# Mutating a minibinder against a TfoX N-terminal domain-containing protein

The target is a TfoX N-terminal domain-containing protein from Planctomycetota.

Target sequence: MAYNEEISSRIFRLLRRRKGLSGKKMFGGFAYLLHGNLCCGVRDDYLILRVGPDAYQQFLQSPHTREFAPAGRVMRGWVVVEQEGFEGEDDLQRLITQAVDFTLSLPPKDAA

Starting binder sequence: SLEKRLEGLSPEEKRRVLLEHIRDTLTYIYLQLSMIVIDLDPIKMELEKIGSPRAKEQYARISSIRSRVMALIKIVEEMEEEVEELLKQ

Here is the predicted structure of the unmutated complex.
């Protein structure tokens, strides 16, 4: 099992009424997209969030937050949040809202 | 390094480590290609505002580039799916 389905369900409950929402298994986890743009996801027990290049450095200073670096290659504008950082629903909602706000600022993709 | 991670591992462990590394590399490639699509879209919008015959020609060229990048994204997705199947073996 490559991702915690309870975490994925918590994210879905926050996003379920959003237009353009889709979700799929990918890259060993589960990802949520808005209008074809990757927004956030879960792998194992941690969140992967798209926060964008402008908020990136400040977001990395948050507790329980680190770089997302698949294969040792840092993806600027993306962070990982450990489970301690979103134990409360208010914390999860705040984190997901930030990823949604950035993702909705992007041009929608067509046939994604 | 990847070579050091493989030292002393059984063939089964080496196979798993290599496949996981490929999956992570494909993750990076996928995300980079997706950023290219995002960067192309404002150019299309700006060319639409200009609207001249030459700008319309460039709009078609950017659309062609975007379509090719989307096709590459699909190939990377298919490759990742194959890596997941290989990891199940």
């Amino acid at each position: 099992m490559a991702y915690n389905e309870e975490i994925s369900s918590r994210i879905f409950r926050l996003l379920r009424r959003r237009k353009g929402l889709s979700g799929k298994k990918m890259f060993g986890g589960f990802a949520y997209l808005l209008h074809g743009n990757l927004c956030c996801g879960v792998r194992d027990d941690y969140l992967i969030l798209r926060v964008g290049p402008d908020a990136y450095q400040q977001f990395l200073q948050s507790p329980h937050t680190r770089e997302f670096a698949p294969a040792g290659r840092v993806m600027r504008g993306w962070v990982v949040v450990e489970q301690e950082g979103f134990e409360g629903e208010d914390d999860l909602q705040r984190l997901i809202t930030q990823a949604v706000d950035f993702t909705l600022s992007l041009p929608p993709k067509d046939a994604a | 390094s990847l070579e050091k991670r493989l030292e002393g591992l059984s063939p089964e462990e080496k196979r798993r480590v290599l496949l996981e590394h490929i999956r992570d590399t494909l993750t990076y490639i996928y995300l980079q290609l997706s950023m290219i699509v995002i960067d192309l879209d404002p150019i299309k919008m700006e060319l639409e505002k200009i609207g001249s015959p030459r700008a319309k020609e460039q709009y078609a060229r950017i659309s062609s580039i975007r379509s090719r990048v989307m096709a590459l994204i699909k190939i990377v997705e298919e490759m990742e799916e194959e890596v997941e199947e290989l990891l199940k073996q």

Every structure and every change in binding described here is computed, not measured.

## Y30D

Does Y30D in the binder improve recognition of the target?

Prediction: No, recognition worsens. In the starting design, our baseline, binder Y30 on helix 2 rests against target M26, F27 and L38. With aspartate there, the binder cannot be placed reliably. A short, charged side chain is probably a poor substitute for a ring on this nonpolar patch.

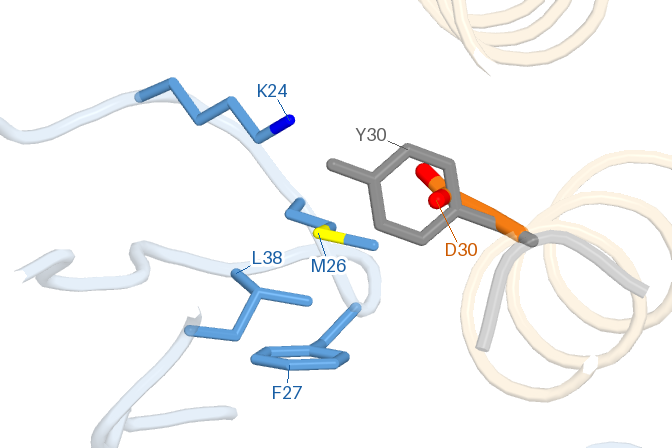
Y30D, with the old side chain gray, the new one orange, and target K24, M26, F27 and L38 blue. Dashes in these pictures mark polar contacts in a single prediction; the text goes by what most predictions agree on, which may be fewer bonds.

## E80L

Would you say the E80L candidate binds more tightly or more loosely than the baseline?

Prediction: More loosely. Binder E80, on helix 3, touches target F27 and hydrogen-bonds to its backbone. The candidate yields no dependable complex, but leucine may be ill suited to a spot beside polar backbone atoms.

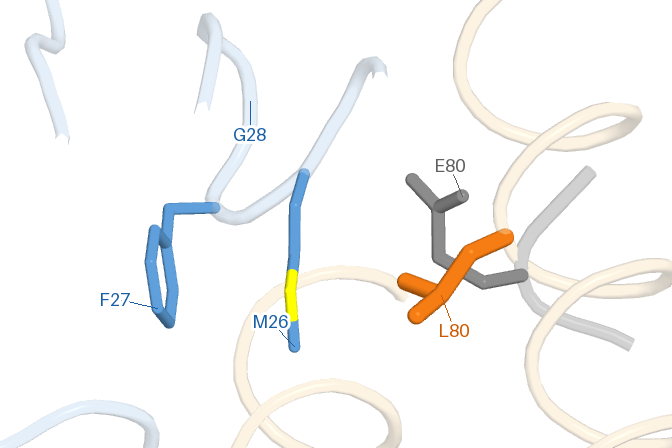
E80L beside target M26, F27 and G28.

## T27R + I38D

Relative to the baseline, is T27R + I38D a tighter or a looser binder?

Prediction: Looser. Both positions lie on binder helix 2, where T27 meets target F27 and P70, and I38 meets target L106. The candidate's placement is uncertain, and with two charges introduced at once, this comparison cannot tell us which does the harm.

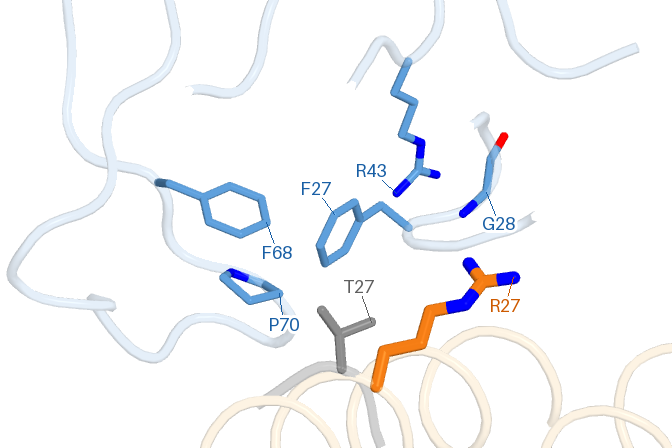
T27R among target F27, G28, R43, F68 and P70.

## I38K

Is I38K something we would regret ordering?

Prediction: Probably; binding gets worse. Lysine replaces the isoleucine that touches target L106, and no trustworthy bound structure emerges. Target R50 and K109 lie nearby, so repulsion between positive charges is a plausible cause.

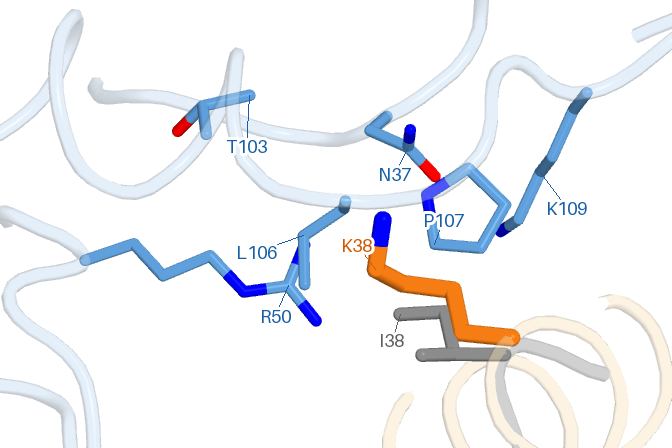
I38K laid onto the baseline pose, near target R50, L106, P107 and K109.

## D41M

Does D41M confer improved recognition of the target?

Prediction: Yes, recognition improves. Binder position 41, on helix 2, lies against target P107 before and after. Methionine likely covers the nonpolar proline ring better than a carboxylate does. Binder I38 now reaches P107 too, while binder K88 comes close to the like-charged target K25. D41M joins the baseline.

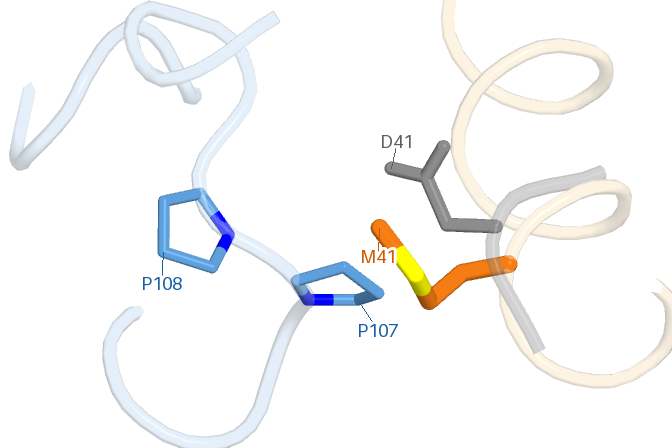
D41M next to target P107 and P108.

## G8K

Can you tell me whether G8K binds more tightly or more loosely than the baseline?

Prediction: Far more loosely. Binder G8 sits in a loop with no consistent target contact, and the candidate has no well-defined bound position. The contacts do not explain this result. Perhaps the loop needs a backbone shape that glycine adopts more easily.

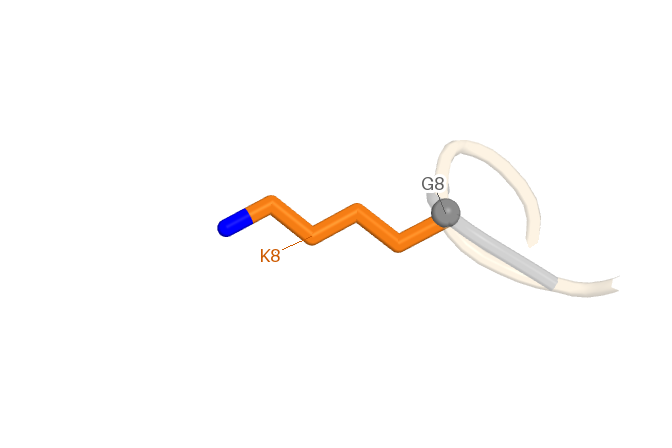
G8K laid onto the baseline pose, with no target residue close enough to draw.

## D24E + Y28D

Against the baseline, is D24E + Y28D tighter or looser?

Prediction: Much looser. On helix 2, binder D24 forms a salt bridge with target R43 and touches P70 and A71, while binder Y28 lies against target R73 and M75. The candidate's own contacts are unresolved. A longer acid might misplace the bridge, and losing the ring might uncover M75, but neither mutation is tested alone.

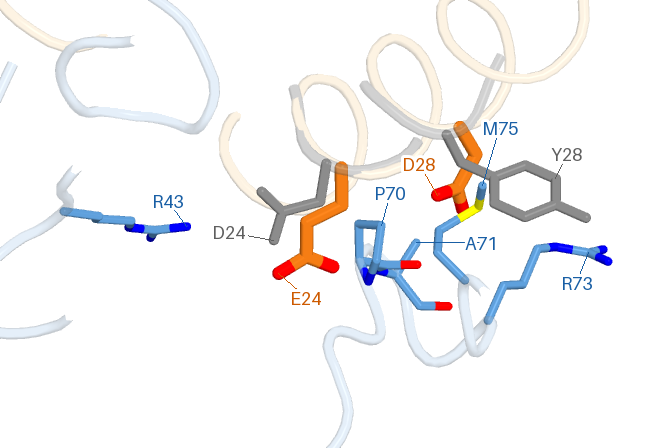
D24E + Y28D laid onto the baseline pose, with target R43, P70, A71, R73 and M75.

## I38F

As far as binding goes, would we regret ordering I38F?

Prediction: Probably; binding weakens. Binder I38 touches target L106 and P107 in the baseline, and the phenylalanine version settles into no reliable arrangement. More nonpolar bulk apparently does not help here, perhaps because the ring fits poorly beside the target's polar N37 and R50.

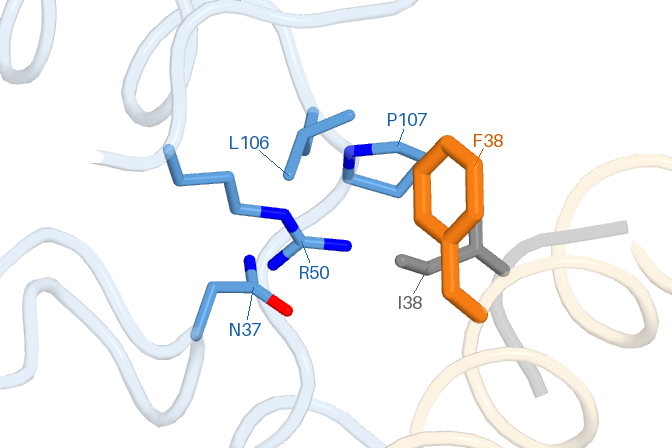
I38F near target N37, R50, L106 and P107.

## I38D

Does I38D on its own improve recognition of the target?

Prediction: Yes, it does. Where isoleucine touches target L106 and P107, aspartate keeps L106 and forms salt bridges with target R50 and K109. Binder Q32 also reaches target M75, and binder S34 gains a backbone hydrogen bond with target K109.

Charge complementarity would explain why aspartate succeeds where lysine and phenylalanine do not. It also casts suspicion on T27R in the earlier pair, although that candidate lacks D41M. The baseline now carries I38D + D41M.

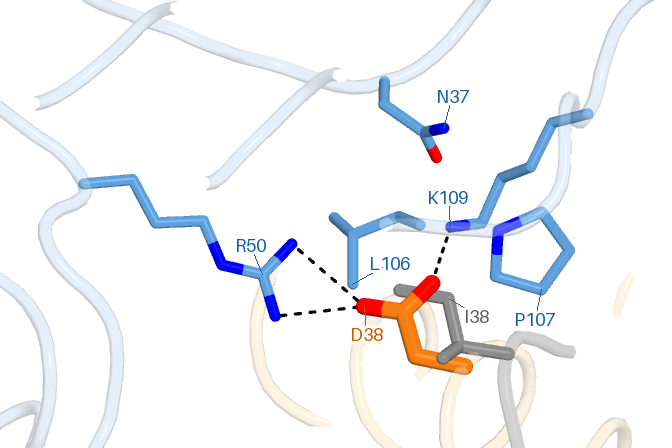
I38D with target N37, R50, L106, P107 and K109.

## M35F

Would you expect M35F to bind more tightly or more loosely than the baseline?

Prediction: Far more loosely, unfortunately. Binder position 35, on helix 2, touches target M75 with either side chain. However, binder Q32 loses target M75, and binder D38 loses target L106. The rigid ring may displace its neighbours where flexible methionine accommodates them.

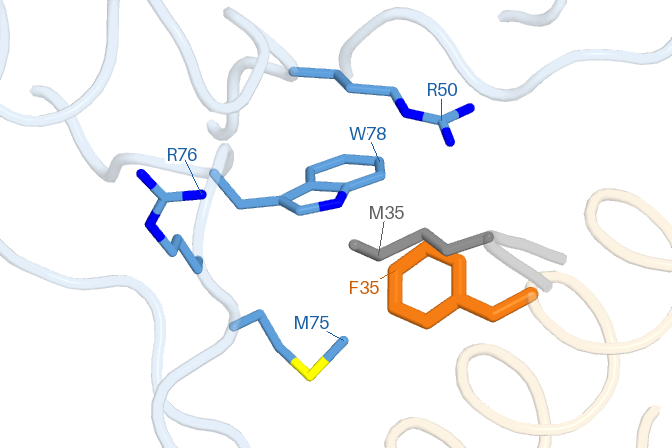
M35F beside target R50, M75, R76 and W78.

## T25Y + E80W

Relative to the baseline, is T25Y + E80W a tighter or a looser binder?

Prediction: Looser. On helix 2, binder T25 only grazes target A71 and R73, whereas tyrosine rests on both and hydrogen-bonds to R73. Binder E80 skims target M26 and F27 in this baseline, and tryptophan is just as marginal against F27 and G28.

Elsewhere, binder L31 and M45 gain target F68 and P107, respectively, while binder R23, Y30 and D38 lose target G28, L38 and L106. The gains apparently do not repay the losses, and we cannot single out either mutation.

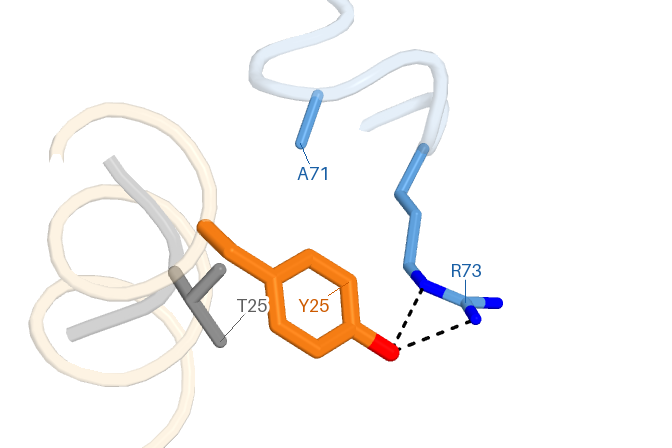
T25Y next to target A71 and R73.

## M35F + E84G

Is M35F + E84G an order we would regret?

Prediction: Very likely; binding gets much worse. Binder M35 contacts target M75, while binder E84, on helix 3, just brushes target M1 and G28. No convincing complex emerges for the pair. M35F alone is already very costly, so it could account for the result, leaving the role of E84G unknown.

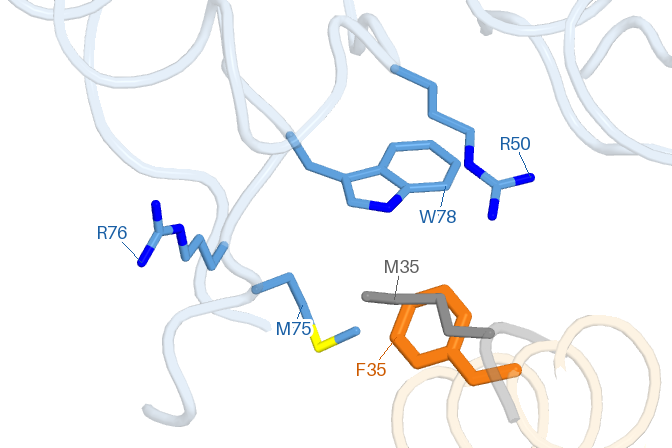
M35F from this pair, with target R50, M75, R76 and W78.

## T27F + E80N

Does T27F + E80N confer improved recognition of the target?

Prediction: Yes, recognition improves greatly. In the baseline, binder T27 touches only target F27. The new phenylalanine keeps that contact and reaches target F68, plausibly filling a nonpolar space between the two rings. Binder N80 rests against target F27, which E80 only skims.

Binder R23 and Y30 also gain target F27, and binder E84 hydrogen-bonds to the backbone of target G28. In exchange, binder Y30 loses target L38, binder L31 loses target F27, and binder S34 gives up a hydrogen bond to target K109, though its backbone one remains. This comparison alone cannot divide the credit. Both mutations join the baseline.

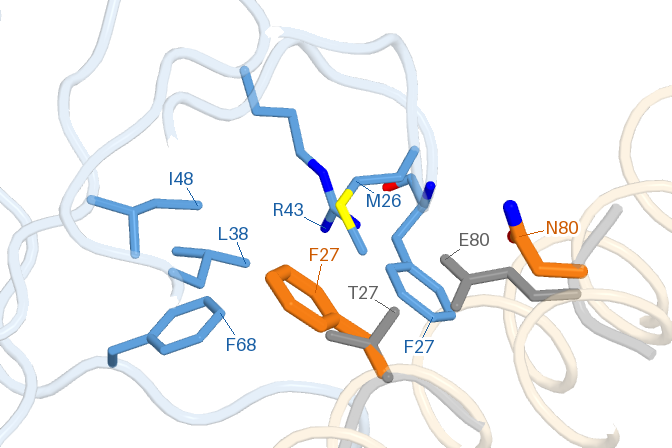
T27F + E80N among target M26, F27, L38, R43, I48 and F68.

## F27E

Can you tell me whether the binder holds the target more tightly or more loosely with F27E?

Prediction: More loosely. Glutamate keeps contact with target F27, trades target F68 for P70, and forms a salt bridge with target R43. Binder Y30 regains target L38, and binder R23 no longer sits near the like-charged R43. But binder D24 loses both its own bridge to R43 and its contact with P70. The new bridge seems merely to replace an old one, at the cost of aromatic packing.

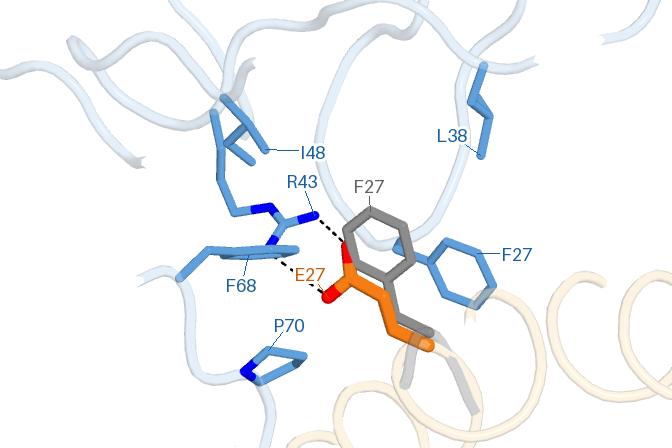
Binder F27E with target F27, L38, R43, I48, F68 and P70.

## Y30I + E84L

Compared with the baseline, is Y30I + E84L tighter or looser?

Prediction: Far looser. Binder Y30 spans target M26 and F27, whereas isoleucine reaches only F27. Leucine at binder position 84 cannot make glutamate's hydrogen bond to the target G28 backbone and hardly meets F27 or G28. Binder R23 also loses G28, and binder S34 loses its backbone hydrogen bond with target K109. Either mutation, or both, could be responsible.

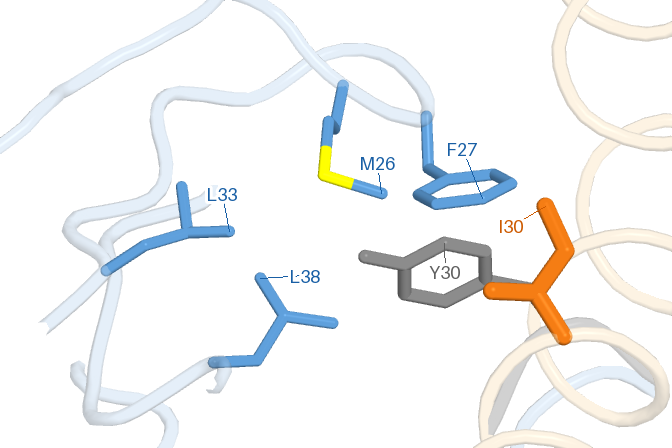
Y30I beside target M26, F27, L33 and L38.

## N80E

Would we regret ordering N80E?

Prediction: Not really; binding is about the same. Binder N80 touches target F27. Glutamate keeps that contact and adds target M26 and a hydrogen bond to the F27 backbone, with no clear benefit. Since undoing E80N changes so little, T27F appears to supply the large gain of that pair. The baseline keeps N80.

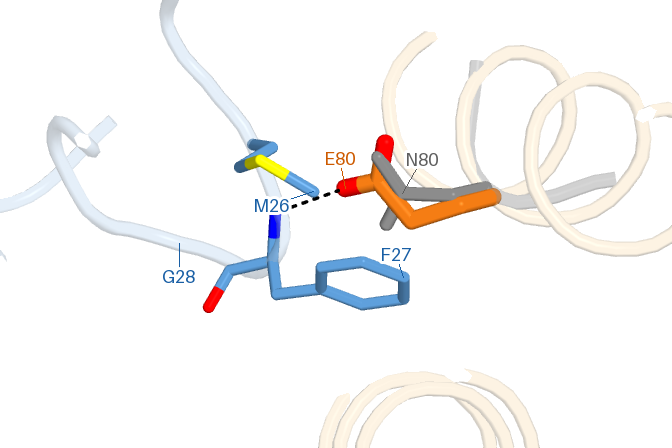
N80E near target M26, F27 and G28.

## What does this target want from a binder?

The best design overall carries T27F + I38D + D41M + E80N and is predicted to bind far better than the start.

Final sequence: SLEKRLEGLSPEEKRRVLLEHIRDTLFYIYLQLSMIVDDLMPIKMELEKIGSPRAKEQYARISSIRSRVMALIKIVEEMNEEVEELLKQ

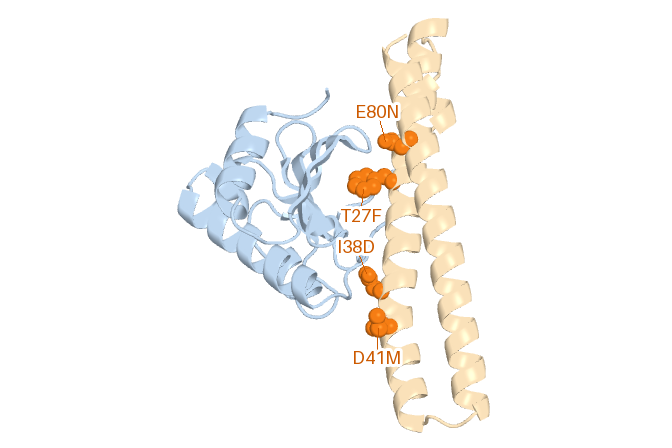
The final complex, with the target pale blue, the binder pale orange, and side chains that differ from the start as orange spheres.

The predictions favor an interface carried mainly by binder helix 2. They favor phenylalanine at position 27 against target F27 and F68, aspartate at 38 paired with target R50 and K109, and methionine at 41 over target P107. They also support keeping binder Y30 on target M26 and F27, and the flexible binder M35 on target M75. Binder D24, bridging to target R43, and binder Y28, against target R73 and M75, look worth retaining, though they are tested only together.

On helix 3, the predictions favor a polar residue at binder position 80, with asparagine and glutamate about equal. Binder E84 offers a modelled hydrogen bond to target G28, but its contribution is never isolated.

What should we avoid in the binder? The predictions argue against charge at 27, loss of the ring at 30, phenylalanine at 35, lysine or phenylalanine at 38, leucine at 80, and lysine in place of the loop glycine at 8. They also suggest judging each new contact together with what it displaces, since an added salt bridge or hydrogen bond can accompany weaker predicted binding.